# Shaping a nanobody against a Natronococcus DUF7344 protein

A threonine in a surface loop marked the site on our target, the DUF7344 domain-containing protein from Natronococcus. It offered both its backbone and its side chain for hydrogen bonding, and the starting nanobody took up both. Every structure and binding effect here was computed, and none was measured.

Target sequence: MSRRDVTESSPRTVWRLLADPHRRYLLERLHPGEPVTLSSLAAEIAARDRGEPVEAVDPPRRRRVEIALAHNHLPRLADWGVVAYDPSTNQVVLTADRETRRLLEASLRWIC

Starting nanobody: QVQLQESGGGLVQAGGSLRLSCAASGRKPILATWAWFRQTPGKEREFVAAILIFPGRTLYADSVKGRLTISRGNAKNTVSLQMNVLKPDDTAVYYCAAGLSNSVNDFDYWGQGTQVTVSS

Here is the predicted structure of the unmutated complex.
Amino acid sequence: MSRRDVTESSPRTVWRLLADPHRRYLLERLHPGEPVTLSSLAAEIAARDRGEPVEAVDPPRRRRVEIALAHNHLPRLADWGVVAYDPSTNQVVLTADRETRRLLEASLRWIC
Amino acid sequence: QVQLQESGGGLVQAGGSLRLSCAASGRKPILATWAWFRQTPGKEREFVAAILIFPGRTLYADSVKGRLTISRGNAKNTVSLQMNVLKPDDTAVYYCAAGLSNSVNDFDYWGQGTQVTVSS
């Protein structure tokens, strides 16, 4: 698996990483060293998508978001070295270094 | 809150081997990067080796390539440094460092150090 460096990438490449609202949520929600399970993230995203409590999310909707996270968003973020996903524990954690986090935070502030 | 403890240092003859270990204790966040540094009196701390757990990439200083190997330890939240063909120039205090992120330039936690002495 190749790893890219966000700090050495063009602004256009960073823009593409941040274009998806679910990827933006993941980057704001995750914290270094503090793992969150894939299913918990999926429930939060599904709930947010409809403006409802997490407890109201039905299992099929959560599962669809889980699949999108596991096969699309998390692989993209992992390729850039900003998250790590361990399928054996189903855990996700932010791994972006301080400089990368500053860059992503600055970019996120300008996206409406 | 996280404490790193090195072990395995000591006195060894030139050409010999030692295996250092570093273990994290206390509250244990996921540690994404681990490294070894070393320092001799009067000199700045020198990078030796690092391992980025995700995806498992290793990095070495040129002075130690082929002789020293960093790897995950057998227990969770441990790393080790296998030191082979040791030279008197390898004499130093060896420090373990660990970080929450994929950085080899910025570490969140440091150990107290373990002395390695290589006699000629």

Numbering runs sequentially along each chain, with no antibody scheme. That threonine was target T95, and its partner was N102 in the binder's CDR3. Nearby, binder D106 paired with target R98, while CDR1 lay against the target's P32–P35 loop and CDR2 reached A84. Each step mutated the binder and was compared with the incumbent, the best design up to then.

## 1. I30→M

We began with I30→M in CDR1. The isoleucine had rested on target P35 and V93, with a backbone hydrogen bond to G33. With methionine in place, the binder was predicted to outperform the start, and it became the incumbent.

M30 kept those contacts and also packed against G33, while binder F54 picked up target D86. A longer, flexible side chain probably fitted this largely nonpolar patch more closely.

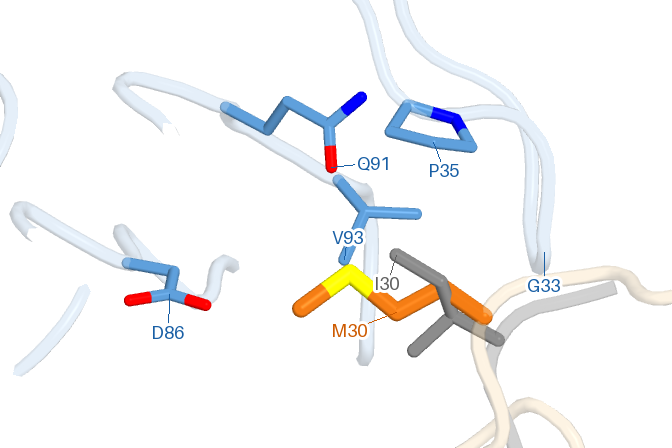
I30→M by target G33, P35 and V93, with the old side chain gray, the new one orange and target residues blue. Only one of the repeated predictions is pictured each time, with dashes for its possible hydrogen bonds; only those that persist from model to model count as bonds in the text.

## 2. R57→K

Next came R57→K in CDR2, where the arginine sat near the like charge of target R3. The computed consequence for complex formation was essentially nil, and the incumbent stayed.

Lysine made no lasting contact. It kept the positive charge, and apparently neither residue contributed much.

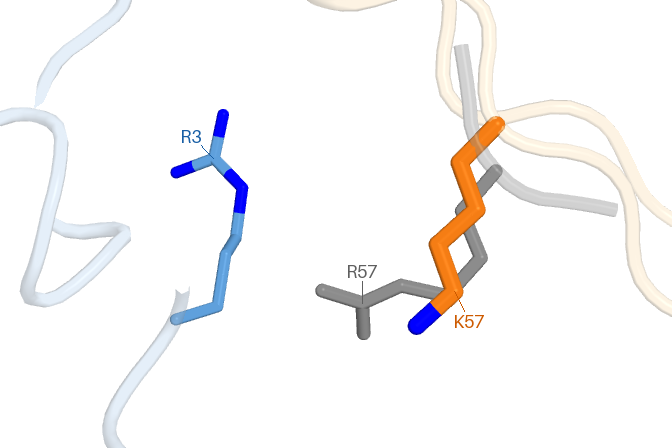
R57→K beside target R3.

## 3. A32→R and D106→E

This step paired A32→R in CDR1 with D106→E in CDR3. The alanine had grazed target T95, and the aspartate had formed the salt bridge to R98. Given both mutations, the model expected greatly diminished binding, and they were dropped.

No reliable pose emerged. Glutamate preserved the charge, so the bulky arginine beside T95 was the likelier culprit, though this step could not separate them.

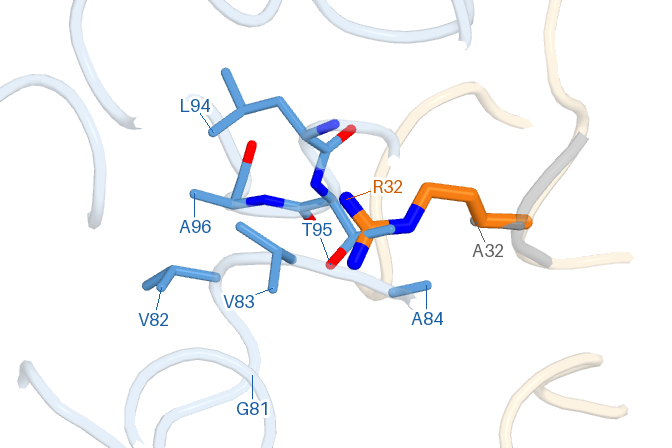
A32→R near target A84 and T95, overlaid on the incumbent's pose.

## 4. S101→T

In CDR3, S101→T replaced a serine that leaned on target D97. Carrying threonine, the design was predicted to be a stronger binder, and it took over as incumbent.

T101 touched target P32, T95, A96 and D97, and binder R57 now reached S2. Threonine keeps the hydroxyl and adds a methyl group, which plausibly filled a small gap between target loops.

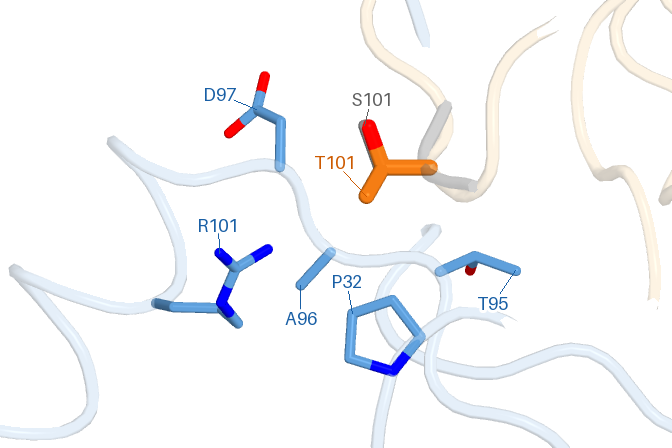
S101→T among target P32, T95, A96 and D97.

## 5. R57→Q

R57→Q removed an arginine that now lay against target S2 and hydrogen-bonded to the backbone of M1. The mutation left predicted affinity about the same and was not kept.

Glutamine simply rested on M1. Chain ends are often mobile, which may explain why that hydrogen bond counted for little.

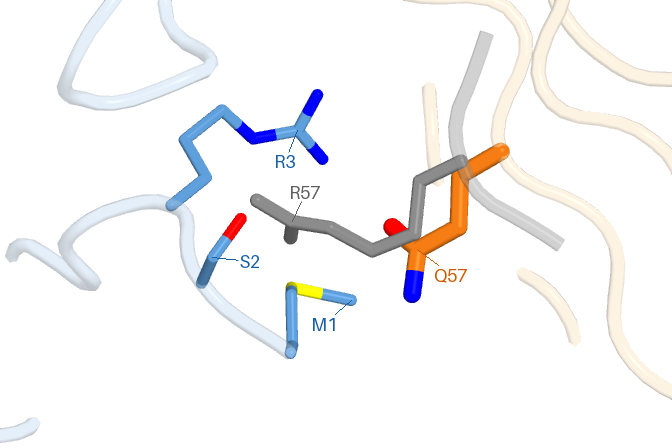
R57→Q by target M1, S2 and R3.

## 6. T101→N

T101→N changed the threonine lodged among target P32, T95, A96 and D97. With asparagine in place, the binder fell far below the incumbent in the prediction, so threonine stayed.

The model could not place the variant with confidence. An amide is larger and more polar than threonine's branch, and it probably suited this tight spot poorly.

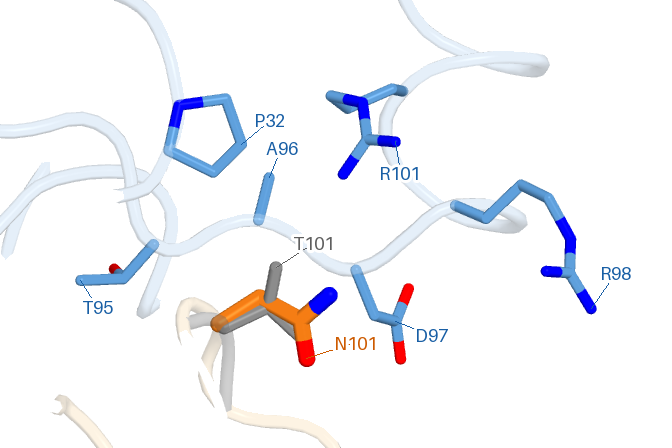
T101→N near target P32 and T95–D97, overlaid on the incumbent's pose.

## 7. A32→G and T101→S

Here A32→G and T101→S each removed a methyl group, from residues that both packed against target T95. For complex formation, the computed result was a large loss, and the pair was discarded.

There was no dependable pose. Serine at 101 had supported one earlier, so suspicion fell on glycine, which removes a contact and may loosen CDR1.

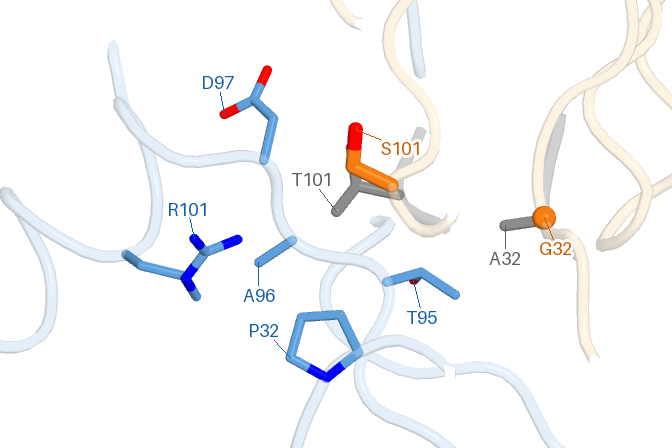
T101→S and A32→G near target P32 and T95–D97, overlaid on the incumbent's pose.

## 8. R57→K

R57→K returned, this time replacing an arginine in touch with target M1 and S2. Given lysine, the model expected roughly unaltered binding, and the incumbent held.

Lysine again found no steady partner, further suggesting that the target's N-terminus offered little.

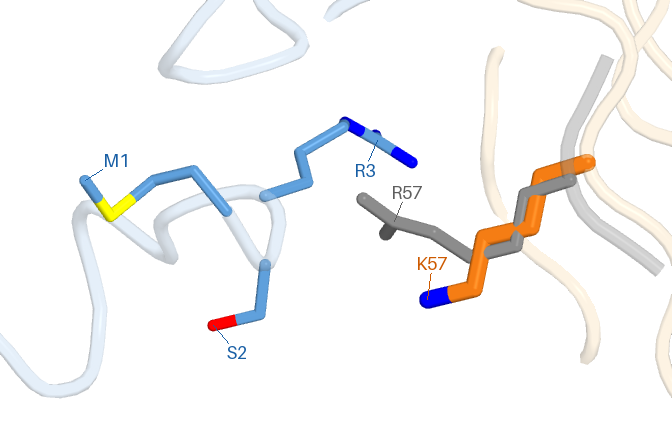
R57→K by target M1, S2 and R3.

## 9. R57→K, L59→Y, N102→S and D106→W

R57→K and L59→Y altered CDR2 residues near target M1, while N102→S and D106→W altered CDR3. N102 had hydrogen-bonded to T95 and the backbone of G81, and D106 had paired with R98. Carrying all four, the design was probably a much weaker binder, and it was set aside.

No convincing complex formed in the model. Serine is short for asparagine's bridging role and tryptophan cannot make a salt bridge, but no single mutation could be blamed.

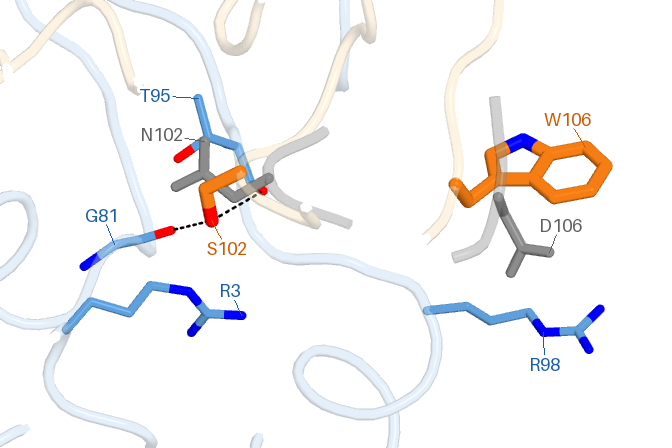
N102→S and D106→W with target R3, G81, T95 and R98.

## 10. D106→W

D106→W then came alone, replacing the acidic partner of target R98. The mutation compromised predicted affinity and was not adopted.

Tryptophan made no stable contact, and binder R57 lost S2. The missing charge pair was the likely cost. This setback was milder than in step 9, so the other mutations there probably added harm.

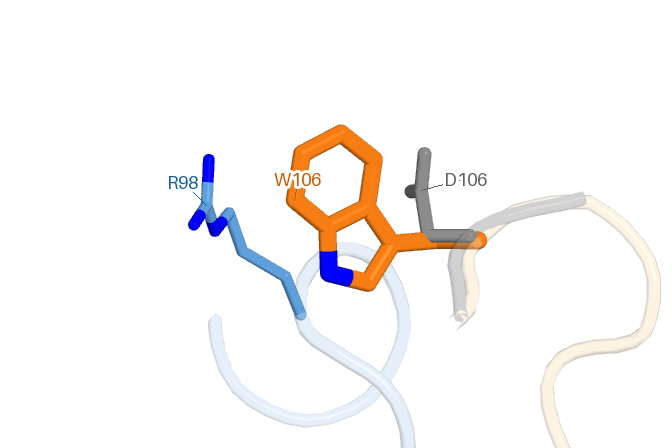
D106→W opposite target R98.

## 11. P29→Y, L52→P, L100→R and S103→T

This step combined P29→Y in CDR1, L52→P in CDR2, and L100→R and S103→T in CDR3. P29 had touched target G33, L100 had covered target P32 and G33, S103 had brushed D97, and L52 had no regular partner. With these in place, the binder was predicted to underperform the incumbent badly, and none was retained.

The pose became uncertain. Charge on a nonpolar contact or proline distorting CDR2 could each have been responsible.

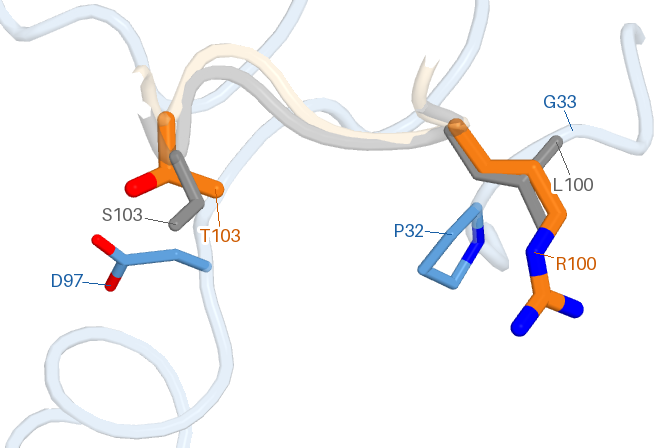
L100→R and S103→T near target P32, G33 and D97, overlaid on the incumbent's pose.

## 12. L100→S

L100→S changed only the leucine lying on target P32 and G33. Its modelled effect on complex formation was a severe loss, and leucine stayed.

No trustworthy pose remained. A proline ring and a glycine offer a surface for a greasy side chain, which small, polar serine presumably could not cover.

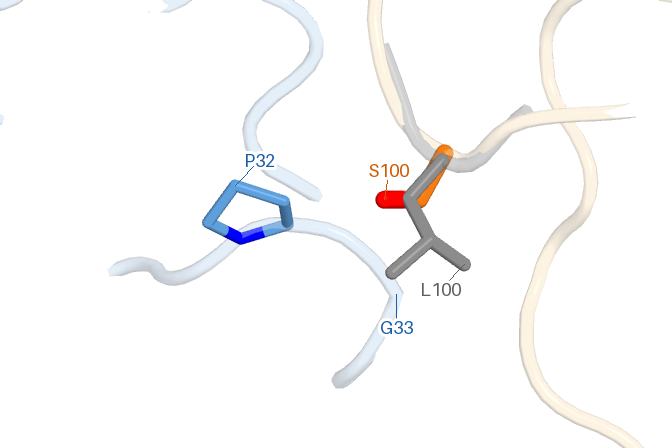
L100→S near target P32 and G33, overlaid on the incumbent's pose.

## 13. P55→M and D106→E

P55→M replaced a CDR2 proline with no consistent target contact, and D106→E lengthened the partner of R98. Given the pair, the model expected improved binding, and this became the incumbent.

M55 reached target G81, and E106 kept the salt bridge. Meanwhile, M30 lost its backbone bond to G33, F54 left D86, and R57 left S2. The new packing may have outweighed those losses, but neither mutation was tested alone. Glutamate's acceptance here strengthened the case against arginine in step 3.

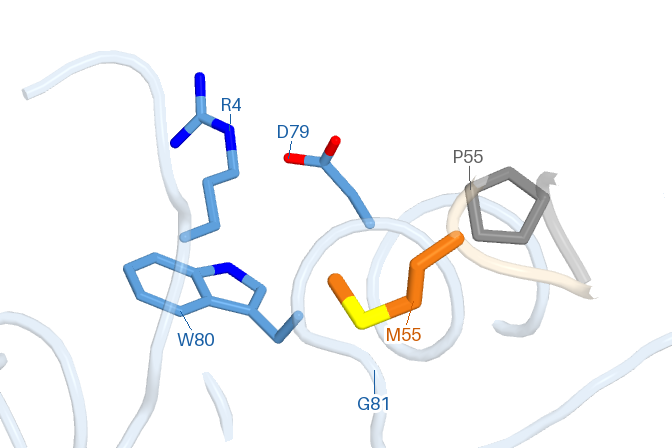
P55→M by target D79, W80 and G81.

## 14. F54→I and S103→L

F54→I swapped out the CDR2 ring resting on target A84, and S103→L enlarged a serine that skimmed D97. Carrying both, the design was likely a far weaker binder, so the incumbent stood.

The model settled on no clear pose. Losing the flat ring or pushing leucine against an aspartate might explain it.

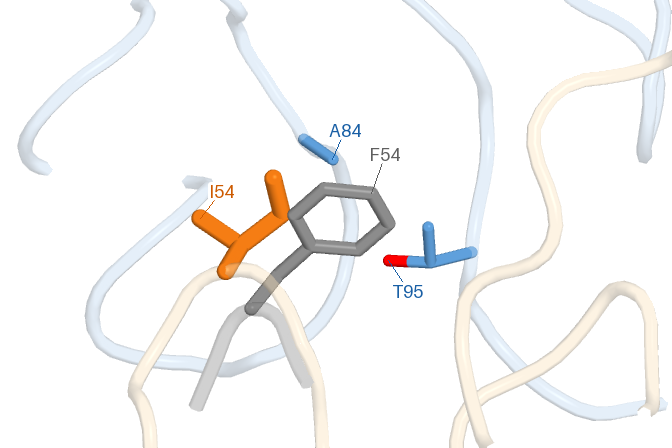
F54→I near target A84 and T95.

## 15. P29→V

P29→V changed a CDR1 proline that by now had no steady hold on the target. The mutation had little effect on predicted affinity, and the incumbent was unchanged.

Valine only grazed target G33, as might be expected at the rim of an interface.

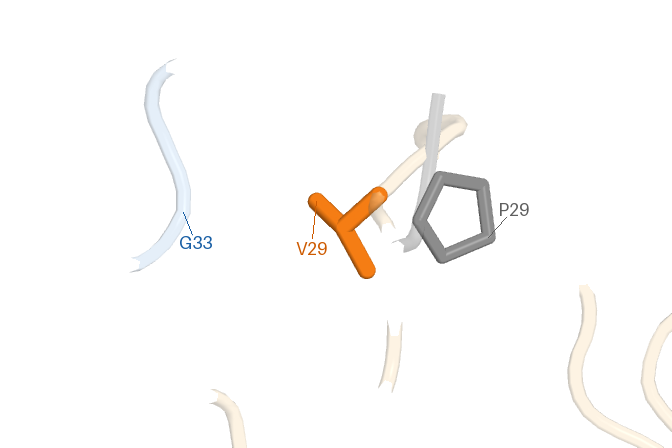
P29→V beside target G33.

## 16. P29→V, A32→P, F54→Y and L100→I

P29→V came back with A32→P, F54→Y and L100→I. Binder P29 had no firm contact, A32 lay on target T95, F54 on A84, and L100 on target P32 and G33. With all four in place, the binder outperformed the incumbent in the prediction and replaced it.

The latter three positions kept their partners, V29 brushed G33 and P35, and T101 lost T95. The contacts did not explain the gain. Proline might have stiffened CDR1, but the credit belonged to the set.

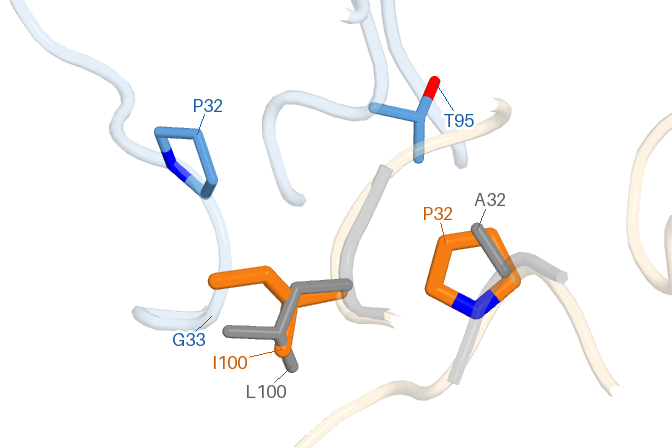
L100→I and A32→P with target P32, G33 and T95.

## 17. M30→S

M30→S shortened a methionine that now spanned target P35, A84, Q91 and V93. The predicted consequence for the complex was a large loss, and methionine stayed.

Serine held on to V93 alone. Binder V29 settled onto G33 and N102 onto T95, without making up the difference. Together with step 1, this suggested that the patch rewarded nonpolar reach.

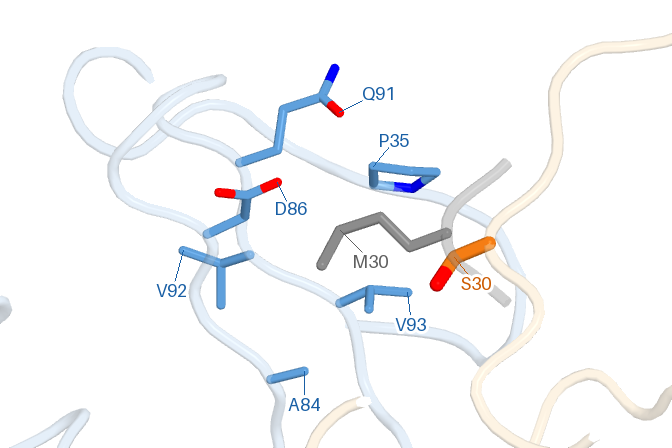
M30→S against target P35, A84, Q91 and V93.

## 18. P32→E

P32→E replaced the binder's proline against target T95. Given glutamate, the model expected sharply diminished binding, and proline was kept.

E32 still touched T95, but its neighbors rearranged. Binder N102 lost its side-chain bond to T95 and gained one to the D97 backbone, T101 traded target P32 for T95, and Y54 reached D86. The E106–R98 salt bridge disappeared. A long, charged residue here seemed to unsettle CDR3.

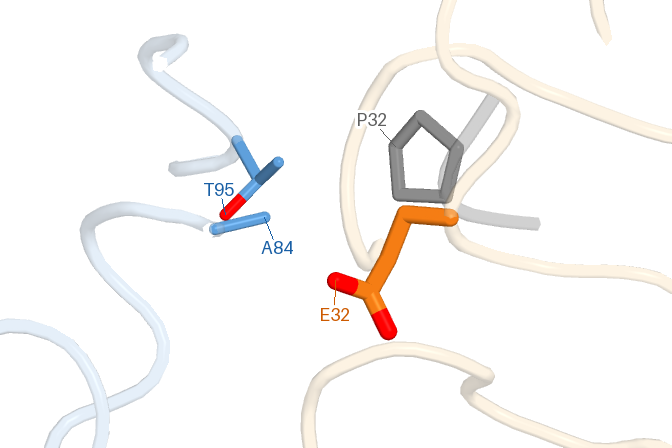
Binder P32→E near target A84 and T95.

## 19. T101→S

T101→S took the methyl from the threonine packed on target P32, A96 and D97. Carrying serine, the design was probably a weaker binder, and threonine remained.

S101 made only glancing contact with target T95, A96, D97 and R101. This mirrored step 4 and supported the idea that the methyl filled useful space.

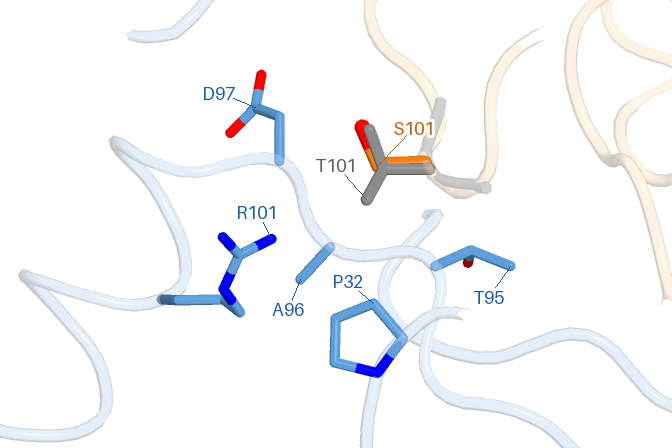
T101→S among target P32, T95–D97 and R101.

## What this target wants from a binder

The best design came from step 16. It carried P29→V, I30→M, A32→P, F54→Y, P55→M, L100→I, S101→T and D106→E, and it was predicted to bind far better than the start, with a confidently modelled interface.

Final nanobody: QVQLQESGGGLVQAGGSLRLSCAASGRKVMLPTWAWFRQTPGKEREFVAAILIYMGRTLYADSVKGRLTISRGNAKNTVSLQMNVLKPDDTAVYYCAAGITNSVNEFDYWGQGTQVTVSS

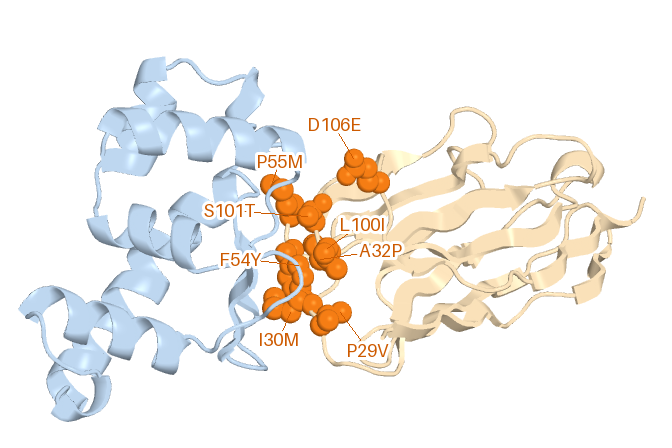
The whole final complex, with the target pale blue, the binder pale orange and side chains that differ from the start as orange spheres.

The predictions favored close, nonpolar packing around a polar center. In CDR3, that meant leucine or isoleucine at 100 over target P32 and G33, threonine at 101 against target P32, A96 and D97, and an acid at 106 facing R98. N102 bridged target G81 and T95, although it was never mutated alone.

In CDR1, they favored methionine at 30 across target P35, A84, Q91 and V93, and a compact alanine or proline at 32 against T95. In CDR2, the best design had an aromatic ring at 54 on A84 and methionine at 55 on G81, neither tested in isolation. Binder positions 29 and 57 tolerated modest swaps.

The predictions argued against serine at 30, 100 or 101, asparagine at 101, tryptophan at 106, and a long, charged residue or probably glycine at 32.